# Sequential Mutation of a Nanobody against a Rap1a Immunity Protein Domain-Containing Protein

The target is a Rap1a immunity protein domain-containing protein from *Aestuariivirga litoralis*.

Target sequence: MSQSGVMTGADLLDICQPQTIDPVYRLKLSECTGYIIGVSDTFDCKNKALGFNWDSARFNNQQKLVATVIEWMHFHPNYLHYQASGLVASALAGTYPCPSSIAGQ

Starting nanobody, with residues numbered sequentially along the chain: QVQLQESGGGLVQAGGSLRLSCAASGNISSFLLMGWYRQAPGKEREFVAGINSRGDTNYADSVKGRFTISRDNAKNTVYLQMNSLKPEDTAVYYCAVYKRDTSDIVSGDFYWGQGTQVTVSS

A model of the two together, with the target as the first chain:
Amino acid sequence: MSQSGVMTGADLLDICQPQTIDPVYRLKLSECTGYIIGVSDTFDCKNKALGFNWDSARFNNQQKLVATVIEWMHFHPNYLHYQASGLVASALAGTYPCPSSIAGQ
Amino acid sequence: QVQLQESGGGLVQAGGSLRLSCAASGNISSFLLMGWYRQAPGKEREFVAGINSRGDTNYADSVKGRFTISRDNAKNTVYLQMNSLKPEDTAVYYCAVYKRDTSDIVSGDFYWGQGTQVTVSS
């Protein structure tokens, strides 16, 4: 976590992919999962406040959700200095777009 | 176990074009991300362009509109078309891939090529 208390995308990515010999390996993975799931609970296709929404009905596996966010973050290394919560939201919105018939409703 | 070989670098005048190629060994179905990075003398390596398994692309702001990344899955190759080249594009260009660990879907590793020199003269 950064010195300012604001977690960056780079900080989150480090927590989500710790070294296997790290003595707090499992705690870091739990923190990673909790962070990402926490963000994922904030918006859906019927709640588009703050300009983000995603199709939470497609969430069927927490590990797959975490993997998707990690892959998105590696795909956007030029954004990793931004706040992690916004990056997670961007990853979810980009990966799990709302259906066209629902997004307009 | 992934080996990457870049080609297509060289010397070009400002305003010119070059096309870089990166041929990959290994099983391309496990490549989640492929991309290009560059490193100018005295500077840190920086992201240039990336393409994911779905074909989505991402570009650094400094190259957007001038560079185009693409991939040919049948040939296990990724390309970088560089147009309207500027002297500040002078760098060693590296191909990179991100491959998911087969035992753990949240884990993965980056693999890097040896680099190809691009020099843009004024």

Every structure and every outcome below is computed, not measured: binding is predicted in silico from a model's own scoring of the interface.

## 1. Positions 58, 98, 105 and 106

The first trial combines serine in place of Asn58, leucine in place of Tyr98, proline in place of Ile105 and phenylalanine in place of Val106. Predicted affinity decreases greatly, and the starting design remains the current lead. There, Asn58 in CDR2 hydrogen-bonds to target Asn78 and to the backbone of target Phe75, while in CDR3 Tyr98 hydrogen-bonds to target Gln17 and Ile105 and Val106 pack against target Gln63 and Ala67. The variant has no dependable modelled placement, so its own contacts cannot be read. Leucine cannot replace the tyrosine's hydrogen bond, which may contribute, but the four mutations are not separated.

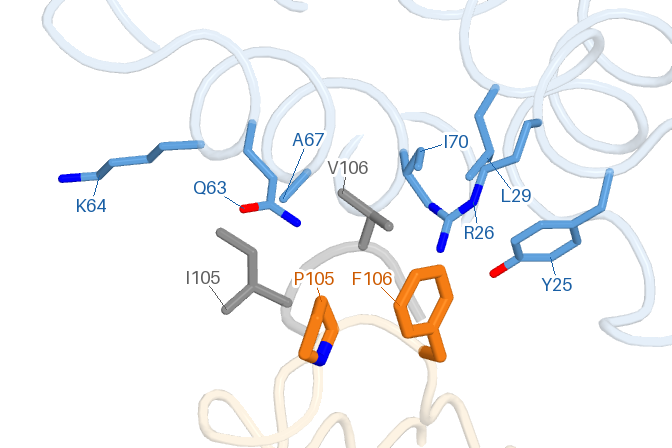
Close-up of phenylalanine in place of Val106 and proline in place of Ile105, laid onto the earlier pose, with the old side chains gray, the new ones orange and target residues including Leu29, Gln63 and Ala67 blue. In every panel, a dashed line is a polar contact in that particular model; a bond that most other predictions lack is treated as absent in the text.

## 2. Positions 31, 33 and 106

Valine replaces both Phe31 and Leu33 in CDR1, and phenylalanine again replaces Val106. This variant is a better predicted binder than the starting design; all three mutations are carried forward. Position 31 has no steady target contact before or after. Val33 keeps the packing on target Phe75 but loses that on target His74. Phe106 retains its backbone hydrogen bond to target Gln17 and now packs on target Leu29, Val66 and Ile70. The larger aromatic side chain probably suits this nonpolar patch, although the trial does not isolate it. Arg100 loses its salt bridge with target Glu71 along the way.

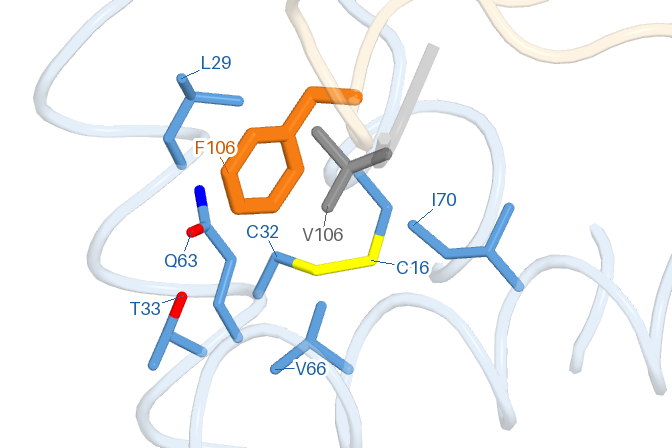
Close-up of phenylalanine in place of Val106, with target residues including Leu29, Val66 and Ile70.

## 3. Positions 100, 105 and 108

Three CDR3 mutations come together: proline in place of Arg100, aspartate in place of Ile105 and leucine in place of Gly108. The variant scores far below the current lead in predicted affinity and is set aside. In the lead, Ile105 packs on target Gln63, Val66 and Ala67, whereas Arg100 and Gly108 make only slight contact. No reliable pose emerges for the variant. A charged aspartate is a plausible liability beside target Val66 and Ala67, but the other two mutations could also be responsible.

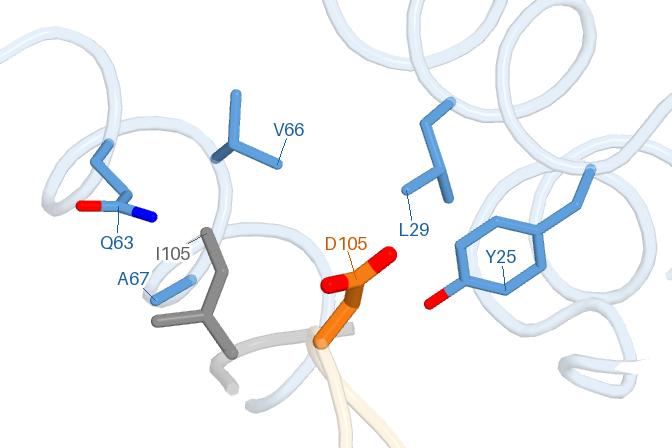
Close-up of aspartate in place of Ile105, laid onto the earlier pose, with target residues including Gln63, Val66 and Ala67.

## 4. Positions 52 and 98

Aspartate takes the place of Asn52 in CDR2, and histidine that of Tyr98 in CDR3. Together they are expected to reduce affinity greatly, so neither is kept. Asn52 had packed on target Phe75; Tyr98 had packed on target His74 and hydrogen-bonded to target Gln17. The model does not settle on a trustworthy arrangement for the variant. Histidine is smaller than tyrosine and may not span the same contacts, though the pairing leaves its share of the loss unknown.

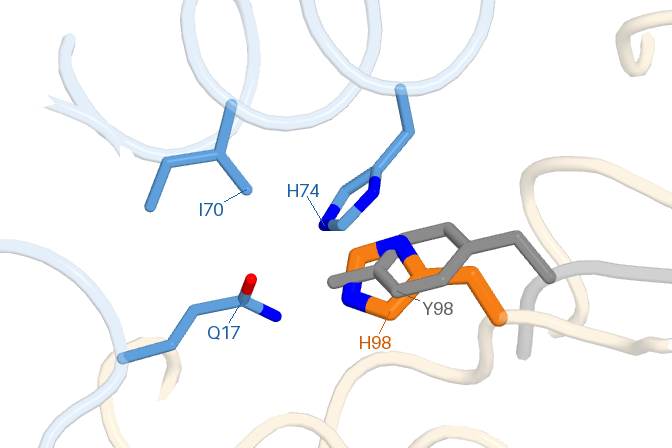
Close-up of histidine in place of Tyr98, with target residues Gln17, Ile70 and His74.

## 5. Positions 51, 53, 58 and 59

This trial places arginine in place of Ile51, glutamate in place of Ser53, aspartate in place of Asn58 and arginine in place of Tyr59. Predicted affinity is far lower, and the current lead stands. Asp58 still packs on target Phe75 and His76 but loses both side-chain hydrogen bonds, to target Asn78 and to the backbone of Phe75. Arg59 keeps its backbone hydrogen bond to target Asn78, Arg51 still only grazes target Phe75, and Glu53 has no steady contact. The lost hydrogen bonds at position 58 offer a likely, unisolated reason.

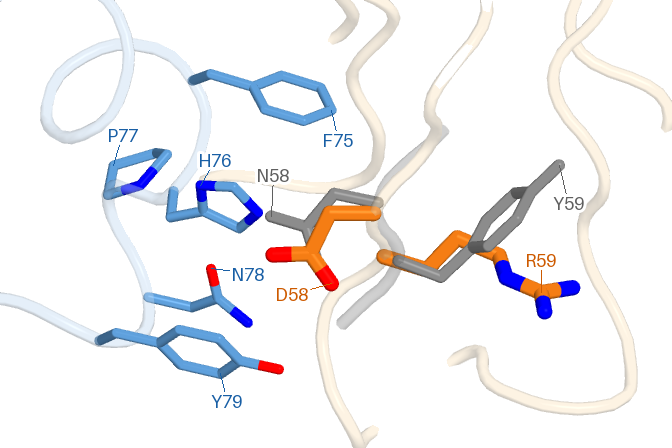
Close-up of aspartate in place of Asn58 and arginine in place of Tyr59, with target residues including Phe75, His76 and Asn78.

## 6. Positions 54, 58 and 98

Here the mutations are asparagine in place of Arg54, valine in place of Asn58 and serine in place of Tyr98. The combination is a far poorer predicted binder and is not carried forward. In the lead, Arg54 lightly touches target Gly94 and Thr95, while Asn58 and Tyr98 supply side-chain hydrogen bonds. The variant's pose is too uncertain to show what replaces them. Valine cannot form such bonds through its side chain, which may explain part of the loss.

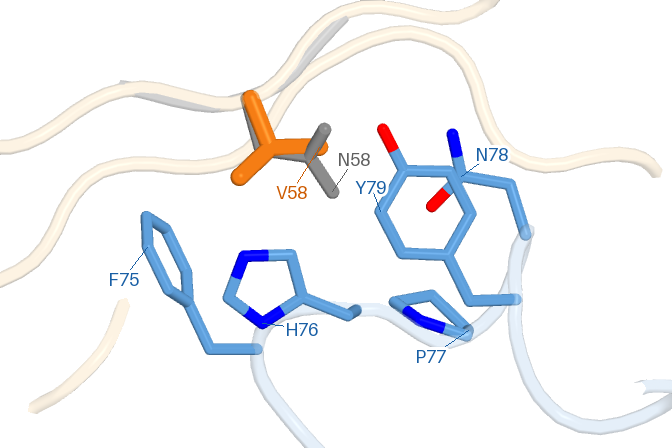
Close-up of valine in place of Asn58, laid onto the earlier pose, with target residues including Phe75, His76 and Asn78.

## 7. Positions 56, 107 and 110

Threonine replaces Asp56, alanine replaces Ser107 and isoleucine replaces Phe110. Predicted affinity is essentially unchanged, and the current lead is retained. Thr56 packs on target Phe75 as Asp56 did, and Ile110 still packs on target His74. Ala107 keeps a slight contact with target Gln17 but not with Tyr25. Tyr98, itself unmutated, loses its hydrogen bond to Gln17. The preserved packing is consistent with the small net effect.

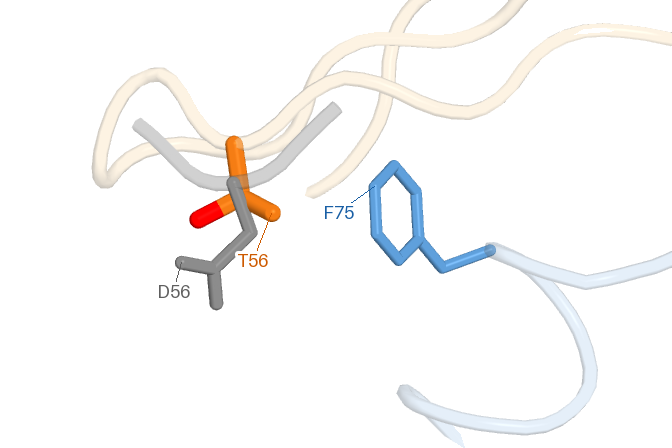
Close-up of threonine in place of Asp56, with target residue Phe75.

## 8. Positions 32, 51, 57 and 106

The mutations are tyrosine in place of Leu32, valine in place of Ile51, tryptophan in place of Thr57 and tryptophan in place of Phe106. The variant scores level with the current lead in predicted affinity, and none is adopted. Tyr32 still packs on target Glu71; positions 51 and 57 still only brush target Phe75. Trp106 reaches target Cys16 and Cys32 while keeping Leu29 and Val66, but gives up Ile70 and the backbone hydrogen bond to Gln17. Gly108 gains a backbone hydrogen bond to Gln17, and Arg100 regains its salt bridge with Glu71. These gains and losses may offset one another.

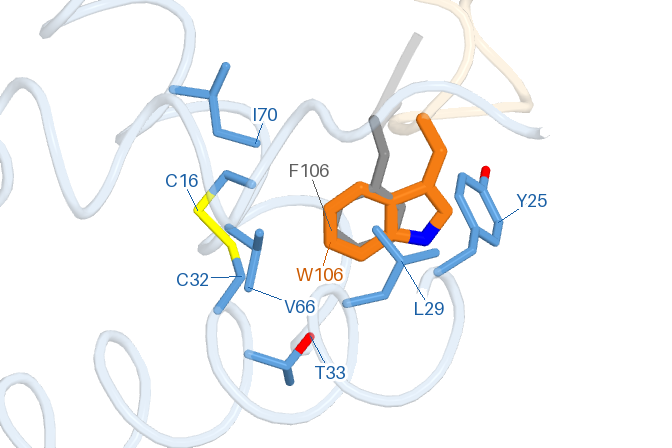
Close-up of tryptophan in place of Phe106, with target residues including Cys16, Leu29, Cys32 and Val66.

## 9. Positions 51, 54 and 59

Proline replaces Ile51, phenylalanine replaces Arg54 and arginine replaces Tyr59, all in CDR2. Affinity is predicted to fall sharply, so the lead does not change. The modelled pose shifts: Phe54 now packs on target Lys64 and Ala67, but Pro51 and Arg59 have no steady contact. Framework Phe47 loses target Pro77 and Asn78, and Leu32 loses Glu71. New contacts from framework Tyr37 and Arg45 do not compensate. Proline's rigidity may disturb the loop, although the other mutations could equally drive the shift.

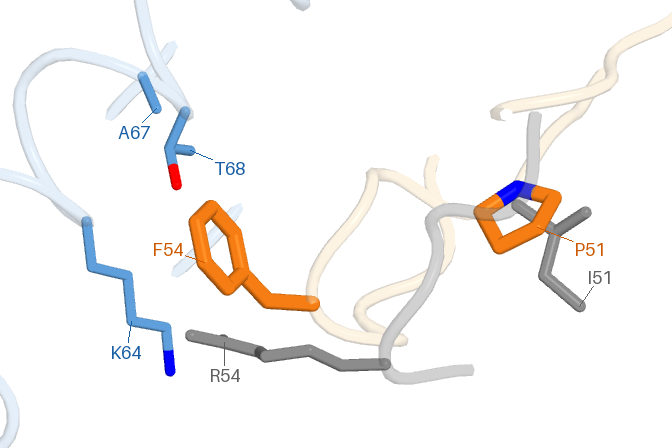
Close-up of phenylalanine in place of Arg54 and proline in place of Ile51, with the old binder laid onto the new pose and target residues Lys64, Ala67 and Thr68.

## 10. Positions 28 and 32

Two CDR1 mutations are tried: leucine in place of Ile28 and valine in place of Leu32. Predicted affinity increases, and both become part of the current lead. Position 28 has no steady contact in either design, and Val32 packs on target Glu71 just as Leu32 did. Arg100 regains its salt bridge with Glu71, while Phe110 loses its firm packing on target His74. The attraction of opposite charges may help, but the same bridge returned in trial 8 without a gain, so the contacts do not fully explain the result.

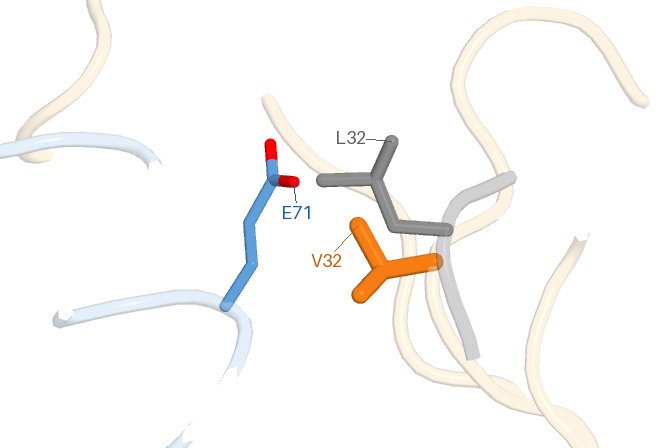
Close-up of valine in place of Leu32, with target residue Glu71.

## 11. Positions 98 and 100

Threonine stands in place of Tyr98, and tyrosine in place of Arg100. The pair is expected to reduce affinity greatly, leaving the current lead in force. Thr98 still packs on target His74 but loses hydrogen bonds to Gln17 and His74. Tyr100 packs on target Ala67, Ile70 and Glu71, yet has no positive charge with which to keep the salt bridge to Glu71. Backbone hydrogen bonds from Tyr59 and Phe106 also disappear. Losing these polar contacts probably matters, but the two mutations cannot be ranked.

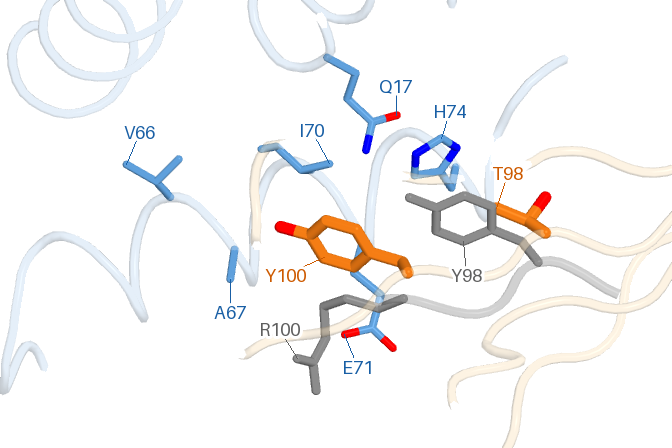
Close-up of tyrosine in place of Arg100 and threonine in place of Tyr98, with target residues including Gln17, Ile70, Glu71 and His74.

## 12. Positions 51, 56, 58 and 98

The trial joins leucine in place of Ile51, methionine in place of Asp56, phenylalanine in place of Asn58 and leucine in place of Tyr98. It gives a far poorer predicted binder, and all four mutations are dropped. The lead's Asn58 and Tyr98 each make two side-chain hydrogen bonds, while Asp56 packs on target Phe75. No dependable pose shows the new contacts. Neither phenylalanine nor leucine has a side chain able to hydrogen-bond, a plausible but unisolated weakness.

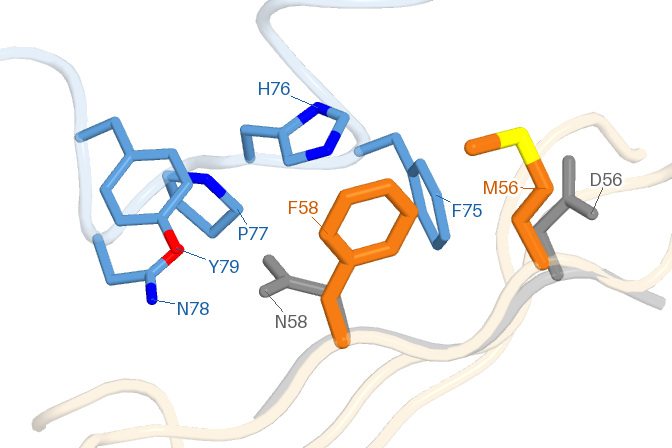
Close-up of phenylalanine in place of Asn58 and methionine in place of Asp56, laid onto the earlier pose, with target residues including Phe75, His76 and Asn78.

## 13. Positions 32, 51, 56 and 106

Alanine replaces Val32, valine replaces Ile51, glutamate replaces Asp56 and asparagine replaces Phe106. Predicted affinity is lower, and the lead is kept. Positions 32, 51 and 56 retain their target partners. Asn106 gains a side-chain hydrogen bond to the backbone of target Cys16, but loses packing on Cys32 and Val66 and its backbone hydrogen bond to Gln17. A polar side chain probably suits this largely nonpolar patch less well than phenylalanine, though the other mutations may contribute.

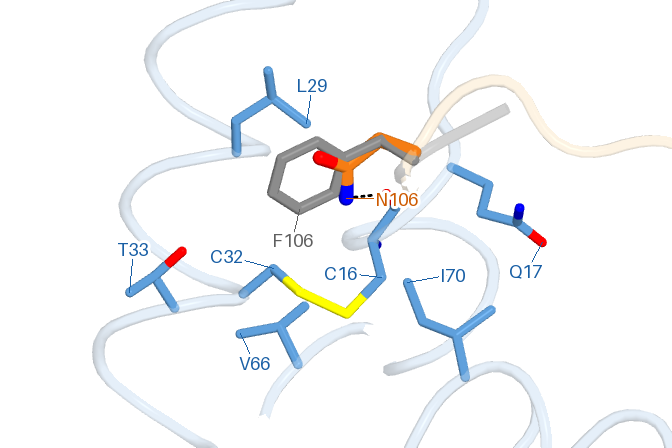
Close-up of asparagine in place of Phe106, with target residues including Cys16, Leu29, Cys32 and Val66.

## 14. Positions 53, 102, 107 and 110

Arginine replaces Ser53, glutamate replaces Thr102, lysine replaces Ser107 and tyrosine replaces Phe110. The variant scores above the current lead in predicted affinity, and all four mutations are carried forward. Arg53 forms a salt bridge with target Glu71, where Ser53 had no steady contact. Tyr110 packs on target His74 and hydrogen-bonds to it. Lys107 makes only light contact with target Gln17, Thr20 and Tyr25, and Glu102 makes none that is steady. The new charge pair and hydrogen bond may both help, but their shares are unknown.

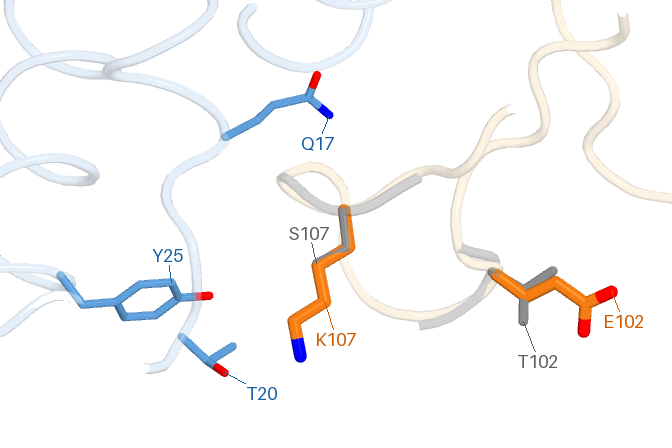
Close-up of lysine in place of Ser107 and glutamate in place of Thr102, with target residues Gln17, Thr20 and Tyr25.

## 15. Positions 51 and 105

Arginine in place of Ile51 is paired with leucine in place of Ile105. Predicted affinity holds steady, and the lead remains unaltered. Arg51 makes the same slight contact with target Phe75 as before. Leu105 touches target Gln63, Lys64 and Ala67 only lightly, whereas Ile105 packs on Gln63, Val66 and Ala67. Phe106 gains packing on Gln63, while Tyr98 loses its hydrogen bond to His74. Leucine's similar size and nonpolar character may make the exchange tolerable.

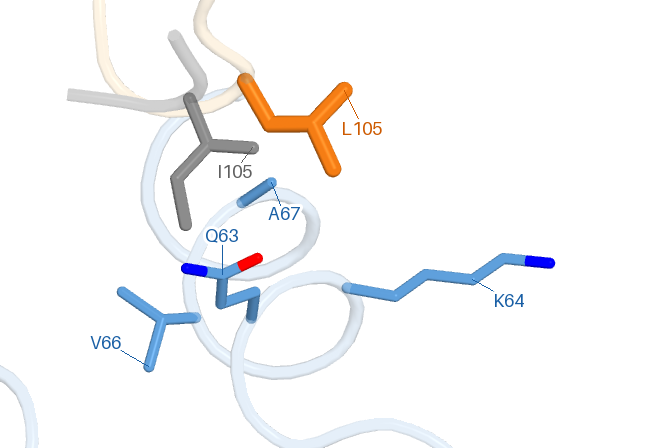
Close-up of leucine in place of Ile105, with target residues Gln63, Lys64, Val66 and Ala67.

## 16. Positions 58 and 105

Tyrosine takes the place of Asn58, again alongside leucine in place of Ile105. This is a poorer predicted binder than the current lead, so both are discarded. Tyr58 packs on more of the target, from Phe75 through Tyr79, but loses both of Asn58's side-chain hydrogen bonds; Tyr59 also loses its backbone hydrogen bond to Asn78. Because Leu105 is tolerated in trial 15, the lost polar contacts at position 58 are the likelier weakness, though not a proven one.

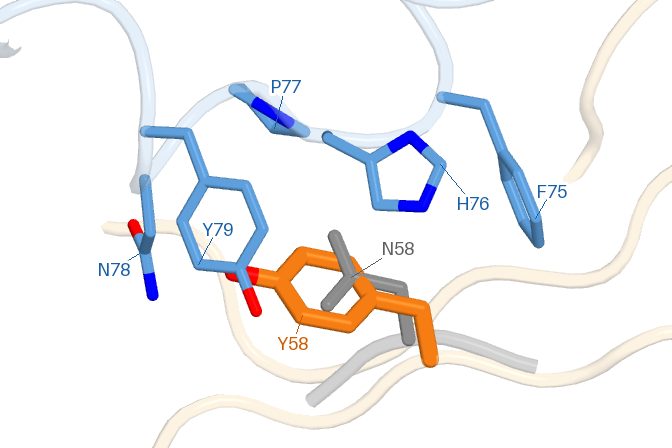
Close-up of tyrosine in place of Asn58, with target residues Phe75, His76, Pro77, Asn78 and Tyr79.

## 17. Positions 51, 59, 98 and 105

Methionine replaces Ile51, leucine replaces Tyr59, lysine replaces Tyr98 and leucine replaces Ile105. Predicted affinity drops by a large margin, and the current lead is unchanged. Lys98 still packs on target His74 but loses the hydrogen bonds to Gln17 and His74. Leu59 loses its backbone hydrogen bond to Asn78, and Arg53 its salt bridge with Glu71. Asp104 gains a hydrogen bond to target Tyr25. The loss of several polar contacts offers a reasonable explanation without singling out one mutation.

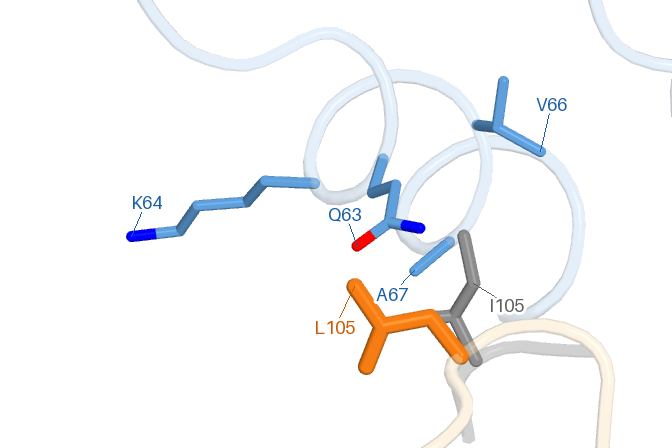
Close-up of leucine in place of Ile105, with target residues Gln63, Lys64, Val66 and Ala67.

## 18. Positions 50, 51, 100 and 106

Tryptophan replaces Gly50, threonine replaces Ile51, lysine replaces Arg100 and leucine replaces Phe106. The combination is expected to reduce affinity, and none of it is retained. Trp50 gains packing on target Phe75 and Pro77 and a hydrogen bond to the backbone of His74. Lys100 keeps the salt bridge with Glu71, and Leu106 keeps its backbone hydrogen bond to Gln17 but loses packing on Leu29. Arg53 loses its salt bridge with Glu71, which may outweigh the gains.

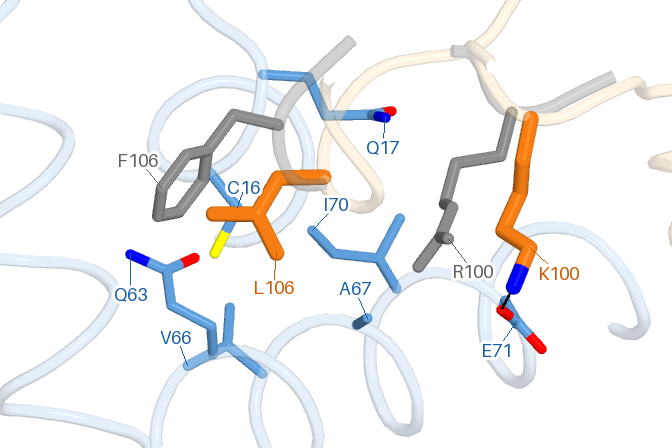
Close-up of leucine in place of Phe106 and lysine in place of Arg100, with target residues including Gln17, Val66, Ile70 and Glu71.

## Final design and what the target wants

The overall best design is the one from trial 14, a far better predicted binder than the starting nanobody. It combines the mutations adopted in trials 2, 10 and 14.

Final sequence: QVQLQESGGGLVQAGGSLRLSCAASGNLSSVVVMGWYRQAPGKEREFVAGINRRGDTNYADSVKGRFTISRDNAKNTVYLQMNSLKPEDTAVYYCAVYKRDESDIFKGDYYWGQGTQVTVSS

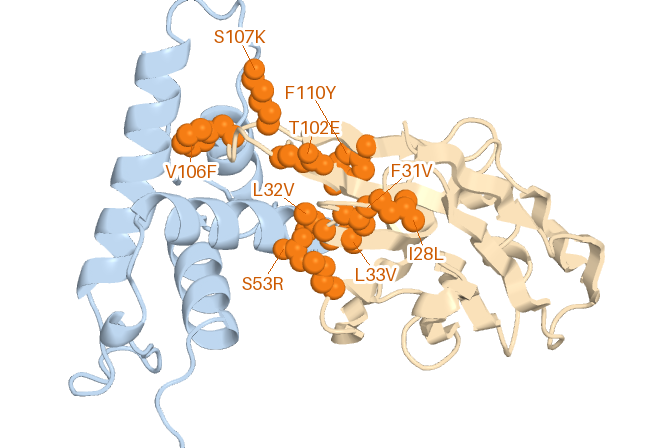
The whole final complex, with the target pale blue, the binder pale orange and the side chains that differ from the start shown as orange spheres.

The predictions favor keeping Asn58, whose side chain hydrogen-bonds to target Asn78 and the backbone of Phe75. Every replacement tried there, whether small, acidic, nonpolar or aromatic, accompanies a loss. They also favor Tyr98, which combines packing on target His74 with hydrogen bonds; all of its replacements come with large losses, though always alongside other mutations.

Around target Leu29, Val66 and Ile70, position 106 appears to want a large aromatic side chain: phenylalanine is in the best design, tryptophan is tolerated, and the variants with asparagine or leucine score lower. Position 105 suits a branched nonpolar residue, isoleucine or leucine, while proline and aspartate both appear in much poorer combinations.

Target Glu71 favors positive charge nearby, supplied by Arg53 and Arg100. Lysine at position 100 preserves the salt bridge, but its variant still scores lower. At position 110, tyrosine adds a hydrogen bond to target His74, though its own benefit is not isolated.

Positions 51 and 56 tolerate some substitutions, but proline at 51 is best avoided, since it appears in a variant whose pose shifts. Overall, the predictions advise against trading the polar contacts of Asn58 and Tyr98 for extra packing, and against placing polar or charged side chains on the nonpolar patch.